Interviewer: The target is an N-acetyltransferase from Clostridium, possibly one domain of it: MIIRNSMKEDRIKISEVFAETFFEEWKSLSSDVNKISRGLRRGLTLDNYLVAIINNEIVGFLAYVTGDNRAFYANLKDFQKEFGYFRGYMGAIAIKNDLEKSKNLNDKTIYIDIIGVKKEFFRRGIASSLIEFCTKNNDYSNFTISVTNINIAAINCYKKFGFKEYKREKVRYAKMRGYSEFIFMKYHK

The starting binder is a nanobody, numbered sequentially along its chain: EVQLQASGGGFVQPGGSLRLSCAASGYTDDLLAVGWFRQAPGKEREFVSAIPVDGSGPTYYADSVKGRFTISRDNSKNTVYLQMNSLRAEDTATYYCAPLPGFNLSAELIPPEYWGQGTQVTVSS

Backbone model:
Amino acid sequence: MIIRNSMKEDRIKISEVFAETFFEEWKSLSSDVNKISRGLRRGLTLDNYLVAIINNEIVGFLAYVTGDNRAFYANLKDFQKEFGYFRGYMGAIAIKNDLEKSKNLNDKTIYIDIIGVKKEFFRRGIASSLIEFCTKNNDYSNFTISVTNINIAAINCYKKFGFKEYKREKVRYAKMRGYSEFIFMKYHK
Amino acid sequence: EVQLQASGGGFVQPGGSLRLSCAASGYTDDLLAVGWFRQAPGKEREFVSAIPVDGSGPTYYADSVKGRFTISRDNSKNTVYLQMNSLRAEDTATYYCAPLPGFNLSAELIPPEYWGQGTQVTVSS
């Protein structure tokens, strides 16, 4: 397994893994994973992406952020092209409200924004290896992540790595969203 | 969470017009759109129209009401309107407005607690 920084040429493959691994979050926009991938593709801020590679295939990724940046920004034209005029617009404003807001991180903190691993590669330590690479290959001392309260596998993975919960926030419209809390965790190296 | 109250229903003859109002109270900053739905006696609740809360995005209509109904928003009053023109007997229903925190338009996915009282529209000669 190879873990490295993303390259410009990885954009299509990263968008495919992203669409696959987060299909449940995106399926209201489209039931076609290829349309989801094309809609997301240009919005990836690749400079802060790590990829995990097995047999020359990208099987996972990690996107991290520093300062005011985010790992993904919606492209309105692409959303409307792939998801339709109304649904594409609604998807773009949902992303602006949830995923594009600045975290206002201090200069000692990395926020791990997105981790995706292809389902057929689960339980091979890929997420842990991506996190380890992220924590070791920079000058930052603090790492934070958030996860929904229903994602037990991710919570256990982060605890095993050494992340500790420090905050929970209740979500509005929990029944419509399918989860009730965001759990915030931190790791100091 | 936002509270939505539909009003403005009444009795009207075929071909007539009514304007429904959906007044919002509470926190609205996490809401993406407001949707109008309707339920005739003995039928399932169905989608009618939706408008994004930012006021500048596209509107959306069910095929059965396109060209006759217009959805709009007055941000100064925190109110969404449904202007219903060229009303027909088949438009007779209780009309509801509901919050859309995502872009899912299916009535069956909206939990019962979000459906307020509704407002009755009756179209009859």

What is the site like?

Designer: It is mostly helical. One largely hydrophobic patch runs from the target's Tyr85 to Ala94, with Leu29 nearby, and another spans Arg172 to Met176. All structures and outcomes here are computed, and only experiments could confirm them.

Interviewer: Each candidate is compared with the template, the best design so far. What does the binder's Leu109 to Phe do in CDR3?

Designer: It is predicted to be strongly deleterious. Leu109 only grazes the target's Met176, and with Phe no reliable binding pose emerges. The ring may be too bulky here.

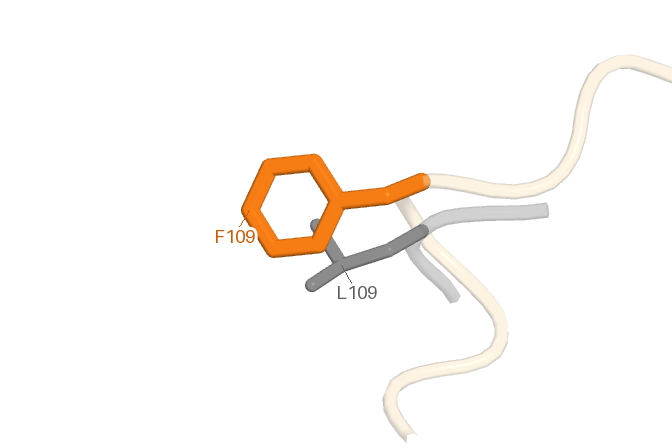
Leu109 to Phe, with no target residue near enough to draw; close-ups show old side chains in gray, new ones in orange and target residues in blue. Each close-up shows one of several predicted models, with close polar atoms joined by dashes; the text goes by what most predictions agree on, which may be fewer bonds.

Interviewer: And Gly57 to Asn, in CDR2?

Designer: Predicted affinity is lower. Glycine brushes the target's Tyr89, while Asn makes no lasting contact. The loop may need glycine's backbone freedom.

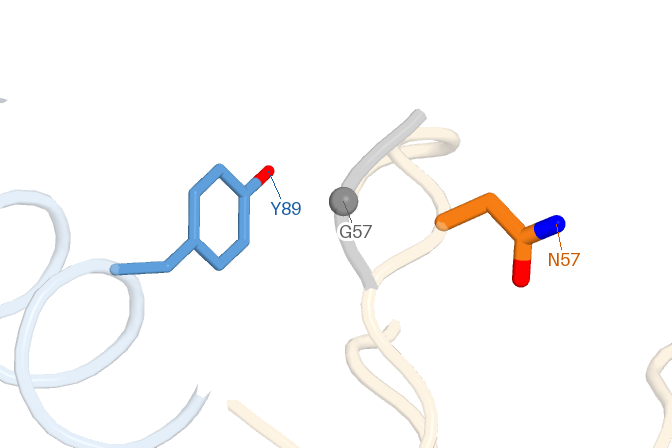
Gly57 to Asn, with the target's Tyr89.

Interviewer: What about Glu113 to Asp, in CDR3?

Designer: It underperforms in silico. Both acids pack against the target's Lys175 and form a salt bridge with it, so the contacts don't explain the drop. Glutamate's longer reach may allow better geometry.

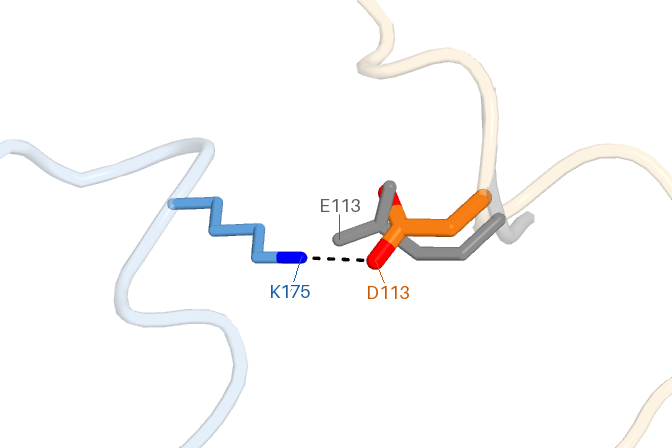
Glu113 to Asp, with the target's Lys175.

Interviewer: Suppose Asp30 to Gly in CDR1 comes with Pro52 to Ala and Pro58 to Leu in CDR2?

Designer: The combination is predicted to be neutral, so the template stays. Gly30 gives up a salt bridge to the target's Arg172 and just skims Tyr173. Ala52 loses Tyr89 and hardly reaches Phe86 and Met90, while Leu58 keeps proline's contacts with Tyr85, Phe86 and Tyr89. The binder's Asp29 gains Arg172 and its Ser56 gains Tyr89, perhaps offsetting the losses.

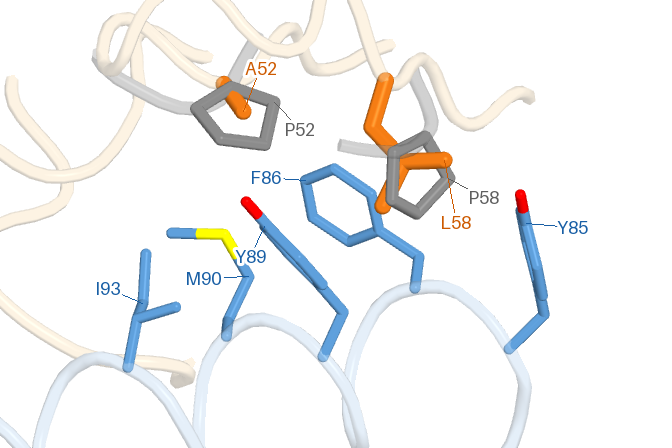
Pro58 to Leu and Pro52 to Ala, with the target's Tyr85, Phe86, Tyr89, Met90 and Ile93.

Interviewer: And Pro52 to Glu alone?

Designer: Predicted binding is much weaker, with no dependable pose. Pro52 nestles against the target's Phe86, Tyr89 and Met90, where burying a charge is probably costly.

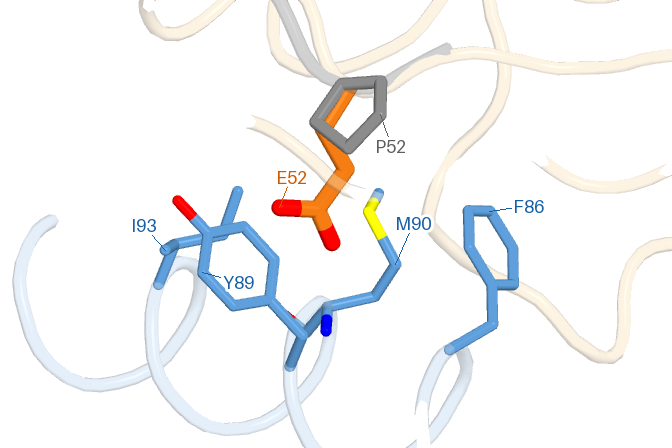
Pro52 to Glu, overlaid on the template's pose, with the target's Phe86, Tyr89, Met90 and Ile93.

Interviewer: How about Leu31 to His in CDR1, with Leu105 to Gly and Tyr114 to Arg in CDR3?

Designer: Predicted affinity is far lower, and the pose becomes uncertain. In the template, Leu31 grazes the target's Tyr173, Leu105 rests on Phe86, and Tyr114 lies against Tyr173 and Met176. Both patches presumably lose nonpolar packing, but no single edit can be blamed.

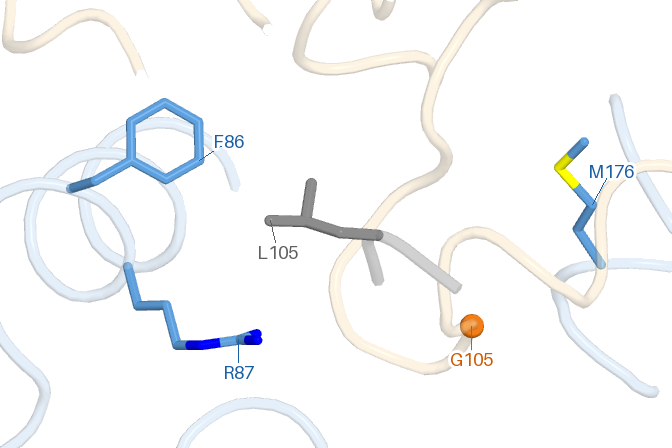
Leu105 to Gly, overlaid on the template's pose, with the target's Phe86, Arg87 and Met176.

Interviewer: What if Asp30 to Gly and Pro58 to Leu come with Leu109 to Ser?

Designer: This candidate outperforms in silico and becomes the template. Again Gly30 drops the salt bridge, Leu58 covers the target's three aromatic rings, and the binder's Asp29 and Ser56 pick up Arg172 and Tyr89. Ser109, like leucine, only brushes Met176. The difference from the neutral trio could reflect keeping Pro52, adding Ser109, or both.

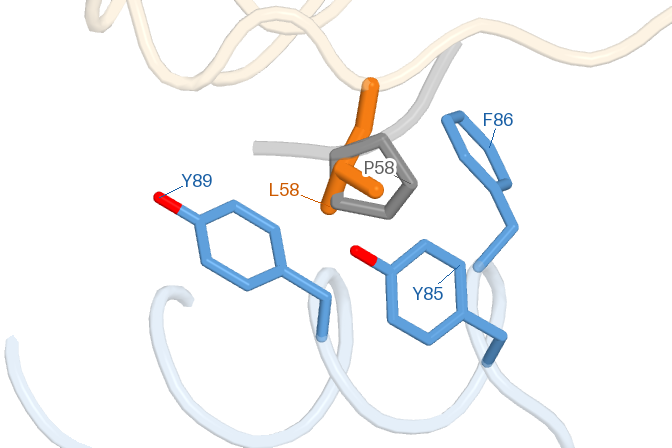
Pro58 to Leu, with the target's Tyr85, Phe86 and Tyr89.

Interviewer: How does Ala33 to Leu fare in CDR1?

Designer: It is predicted to be deleterious. Leucine keeps the target's Met90 and adds Phe86, but the binder's Ala50 and Leu105 lose Phe86, and Pro52 loses Tyr89. The larger side chain seems to crowd out its neighbors.

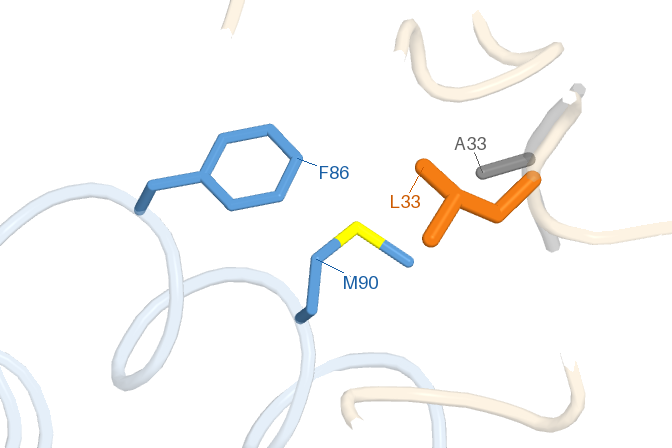
Ala33 to Leu, with the target's Phe86 and Met90.

Interviewer: And Pro99 to Val, in CDR3?

Designer: Predicted binding is far weaker. Proline sits against the target's Tyr173, whereas valine holds no stable contact. The binder's Glu1 and Val2 also lose hydrogen bonds to Tyr173, though Asp29 gains one. Proline's ring may both fit the tyrosine and set the loop's shape.

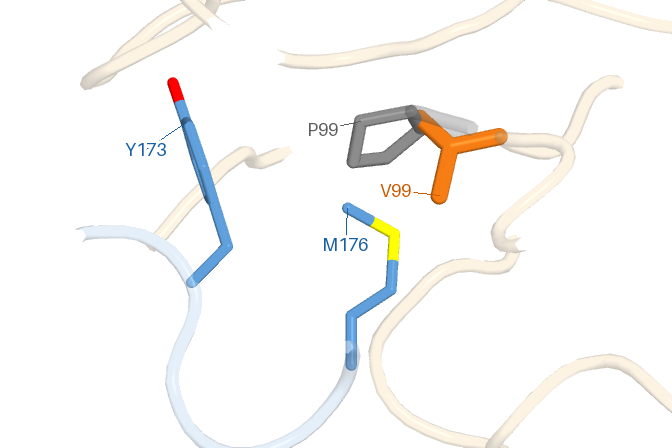
Pro99 to Val, with the target's Tyr173 and Met176.

Interviewer: What about Asp29 to Ala in CDR1, plus Ala50 to Val and Asp54 to Pro in CDR2?

Designer: Together they underperform badly in silico, leaving no credible pose. In the template, Asp29 meets the target's Arg172, Ala50 meets Phe86, and Asp54 hydrogen-bonds to Tyr89. Lost polar partners, crowding or a strained backbone could each contribute.

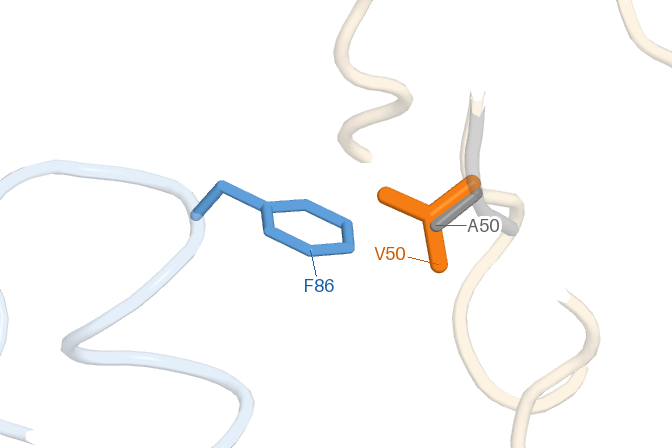
Ala50 to Val, overlaid on the template's pose, with the target's Phe86.

Interviewer: And Gly30 to Ala, Pro99 to Leu and Leu105 to Phe together?

Designer: Predicted affinity falls. Ala30 skims the target's Tyr173 as glycine does, and Phe105 keeps Phe86 while adding Arg87. Leu99, however, slips off Tyr173, as do the binder's Glu1 and Val2. That echoes valine at 99, making the loss of proline a plausible but unproven cause.

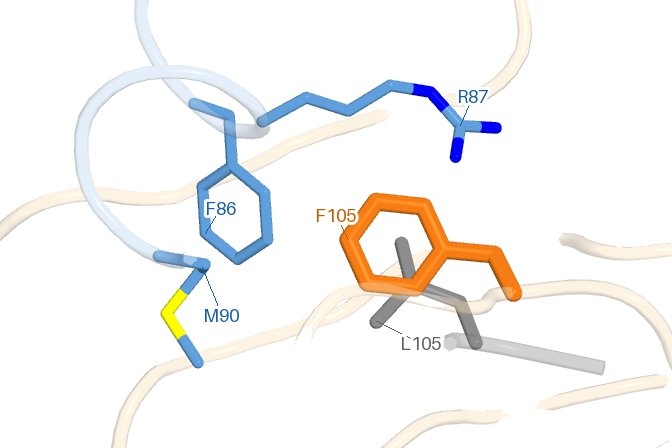
Leu105 to Phe, with the target's Phe86, Arg87 and Met90.

Interviewer: What does Gly30 to Ser do alone?

Designer: It is predicted to be deleterious. Serine packs more closely on the target's Tyr173, but the binder's Val2 loses its backbone hydrogen bond there and Asp29 leaves Arg172. Whether those shifts cause the drop is unclear.

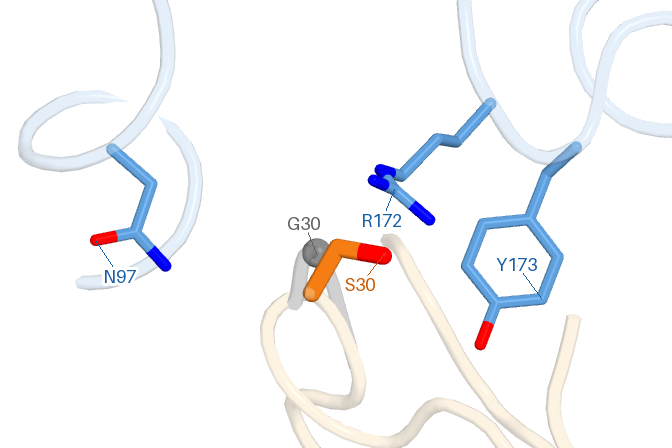
Gly30 to Ser, with the target's Asn97, Arg172 and Tyr173.

Interviewer: And Phe103 to Pro, in CDR3?

Designer: Predicted binding is stronger, and the edit joins the template. Phenylalanine touches the target's Ser28, Leu29, Met90, Gly91 and Ala94, while proline keeps just Leu29, Met90 and Gly91. The binder's Asn104 loses Ser28, and Val2 and Asp29 lose the same contacts as with Ser30. Contacts don't explain this gain; proline may stiffen the loop in a useful shape.

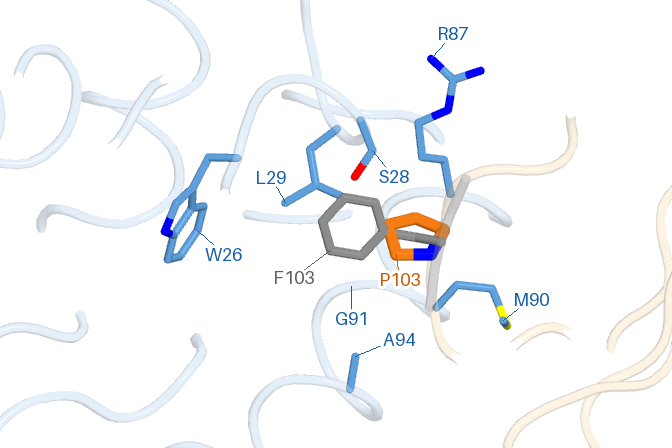
Phe103 to Pro, with target residues including Ser28, Leu29, Met90, Gly91 and Ala94.

Interviewer: What about taking Gly30 back to Asp?

Designer: That is predicted to be neutral, and glycine stays. Aspartate trades faint contacts with the target's Asn97 and Tyr173 for the Arg172 salt bridge, while the binder's Glu1 loses Tyr173 and Leu32 loses Ile93. The changes appear to cancel.

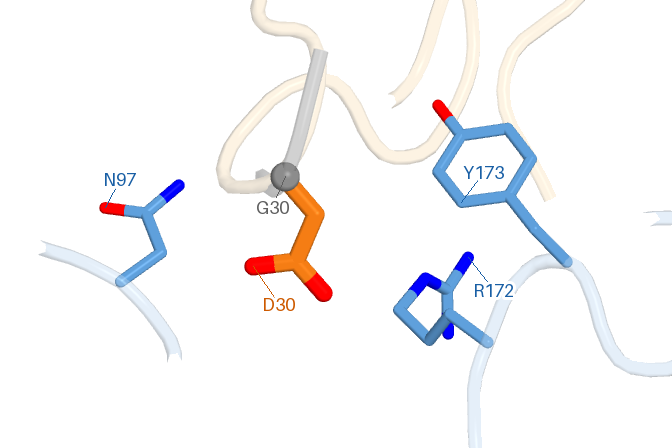
Gly30 to Asp, with the target's Asn97, Arg172 and Tyr173.

Interviewer: And Pro101 to Val, in CDR3?

Designer: It is predicted to be beneficial and is carried forward. Valine packs against the target's Tyr173 and Met176, as proline does. The binder's Val2 regains its hydrogen bond to Tyr173 and Pro103 reaches Ser28, suggesting the loop settles better while staying nonpolar.

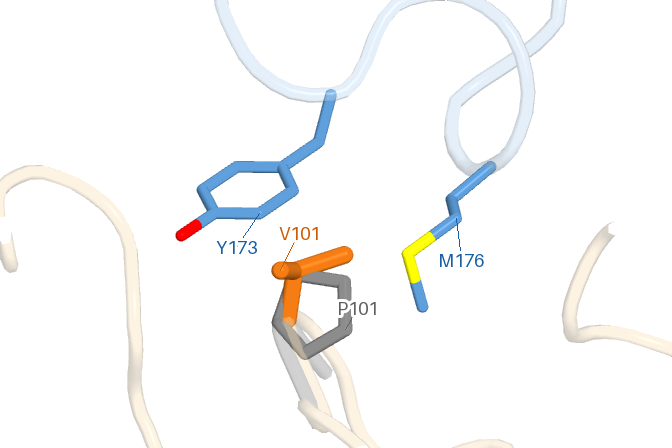
Pro101 to Val, with the target's Tyr173 and Met176.

Interviewer: What does Ala50 to Tyr do in CDR2?

Designer: Predicted affinity is lower. Alanine packs on the target's Phe86; tyrosine instead hydrogen-bonds to that residue's backbone and touches Met90. The binder's Pro52 and Leu58 lose Phe86, and Pro103 loses Gly91, so the added bulk probably disrupts more than it supplies.

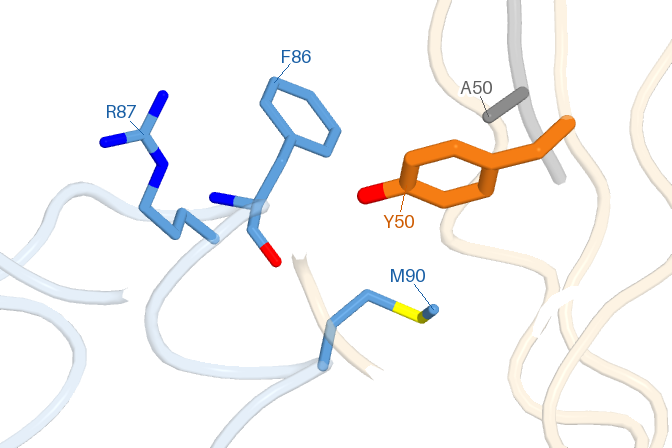
Ala50 to Tyr, with the target's Phe86, Arg87 and Met90.

Interviewer: Which design is best overall?

Designer: The one carrying Asp30 to Gly, Pro58 to Leu, Pro101 to Val, Phe103 to Pro and Leu109 to Ser. Its predicted binding is much stronger than the starting nanobody's, and its interface is modelled with confidence.

Its sequence is: EVQLQASGGGFVQPGGSLRLSCAASGYTDGLLAVGWFRQAPGKEREFVSAIPVDGSGLTYYADSVKGRFTISRDNSKNTVYLQMNSLRAEDTATYYCAPLVGPNLSAESIPPEYWGQGTQVTVSS

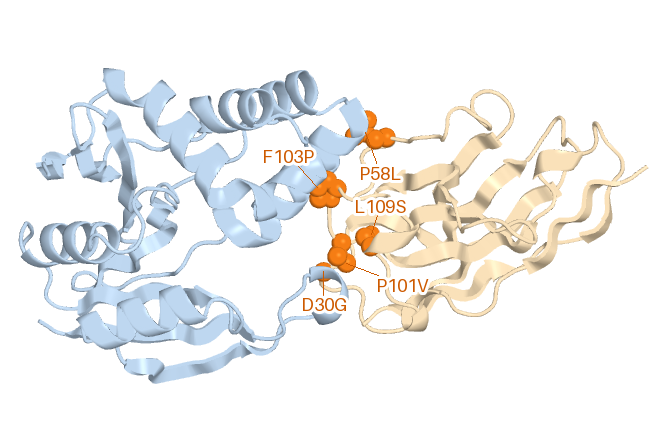
The final complex, with the target in pale blue, the binder in pale orange and side chains that differ from the start as orange spheres.

Interviewer: So what does this target want from a binder?

Designer: The predictions favor close nonpolar packing on both patches. Around the target's Phe86, Tyr89 and Met90, that means small alanines at binder positions 33 and 50, compact prolines at 52 and 103, and Leu58, Tyr60 and Leu105, with Asp54 hydrogen-bonding to Tyr89. Around the target's Tyr173 and Met176, they favor the binder's Pro99, Val101, Ile110, Pro111 and Tyr114, with Glu113 reaching Lys175. A salt bridge from position 30 appears optional.

They disfavor bulk at binder positions 33, 50 and 109, a negative charge at 52, serine at 30, a shorter acid at 113, and replacing Gly57 or Pro99. An added contact seems worth little if it pushes neighboring residues off the target.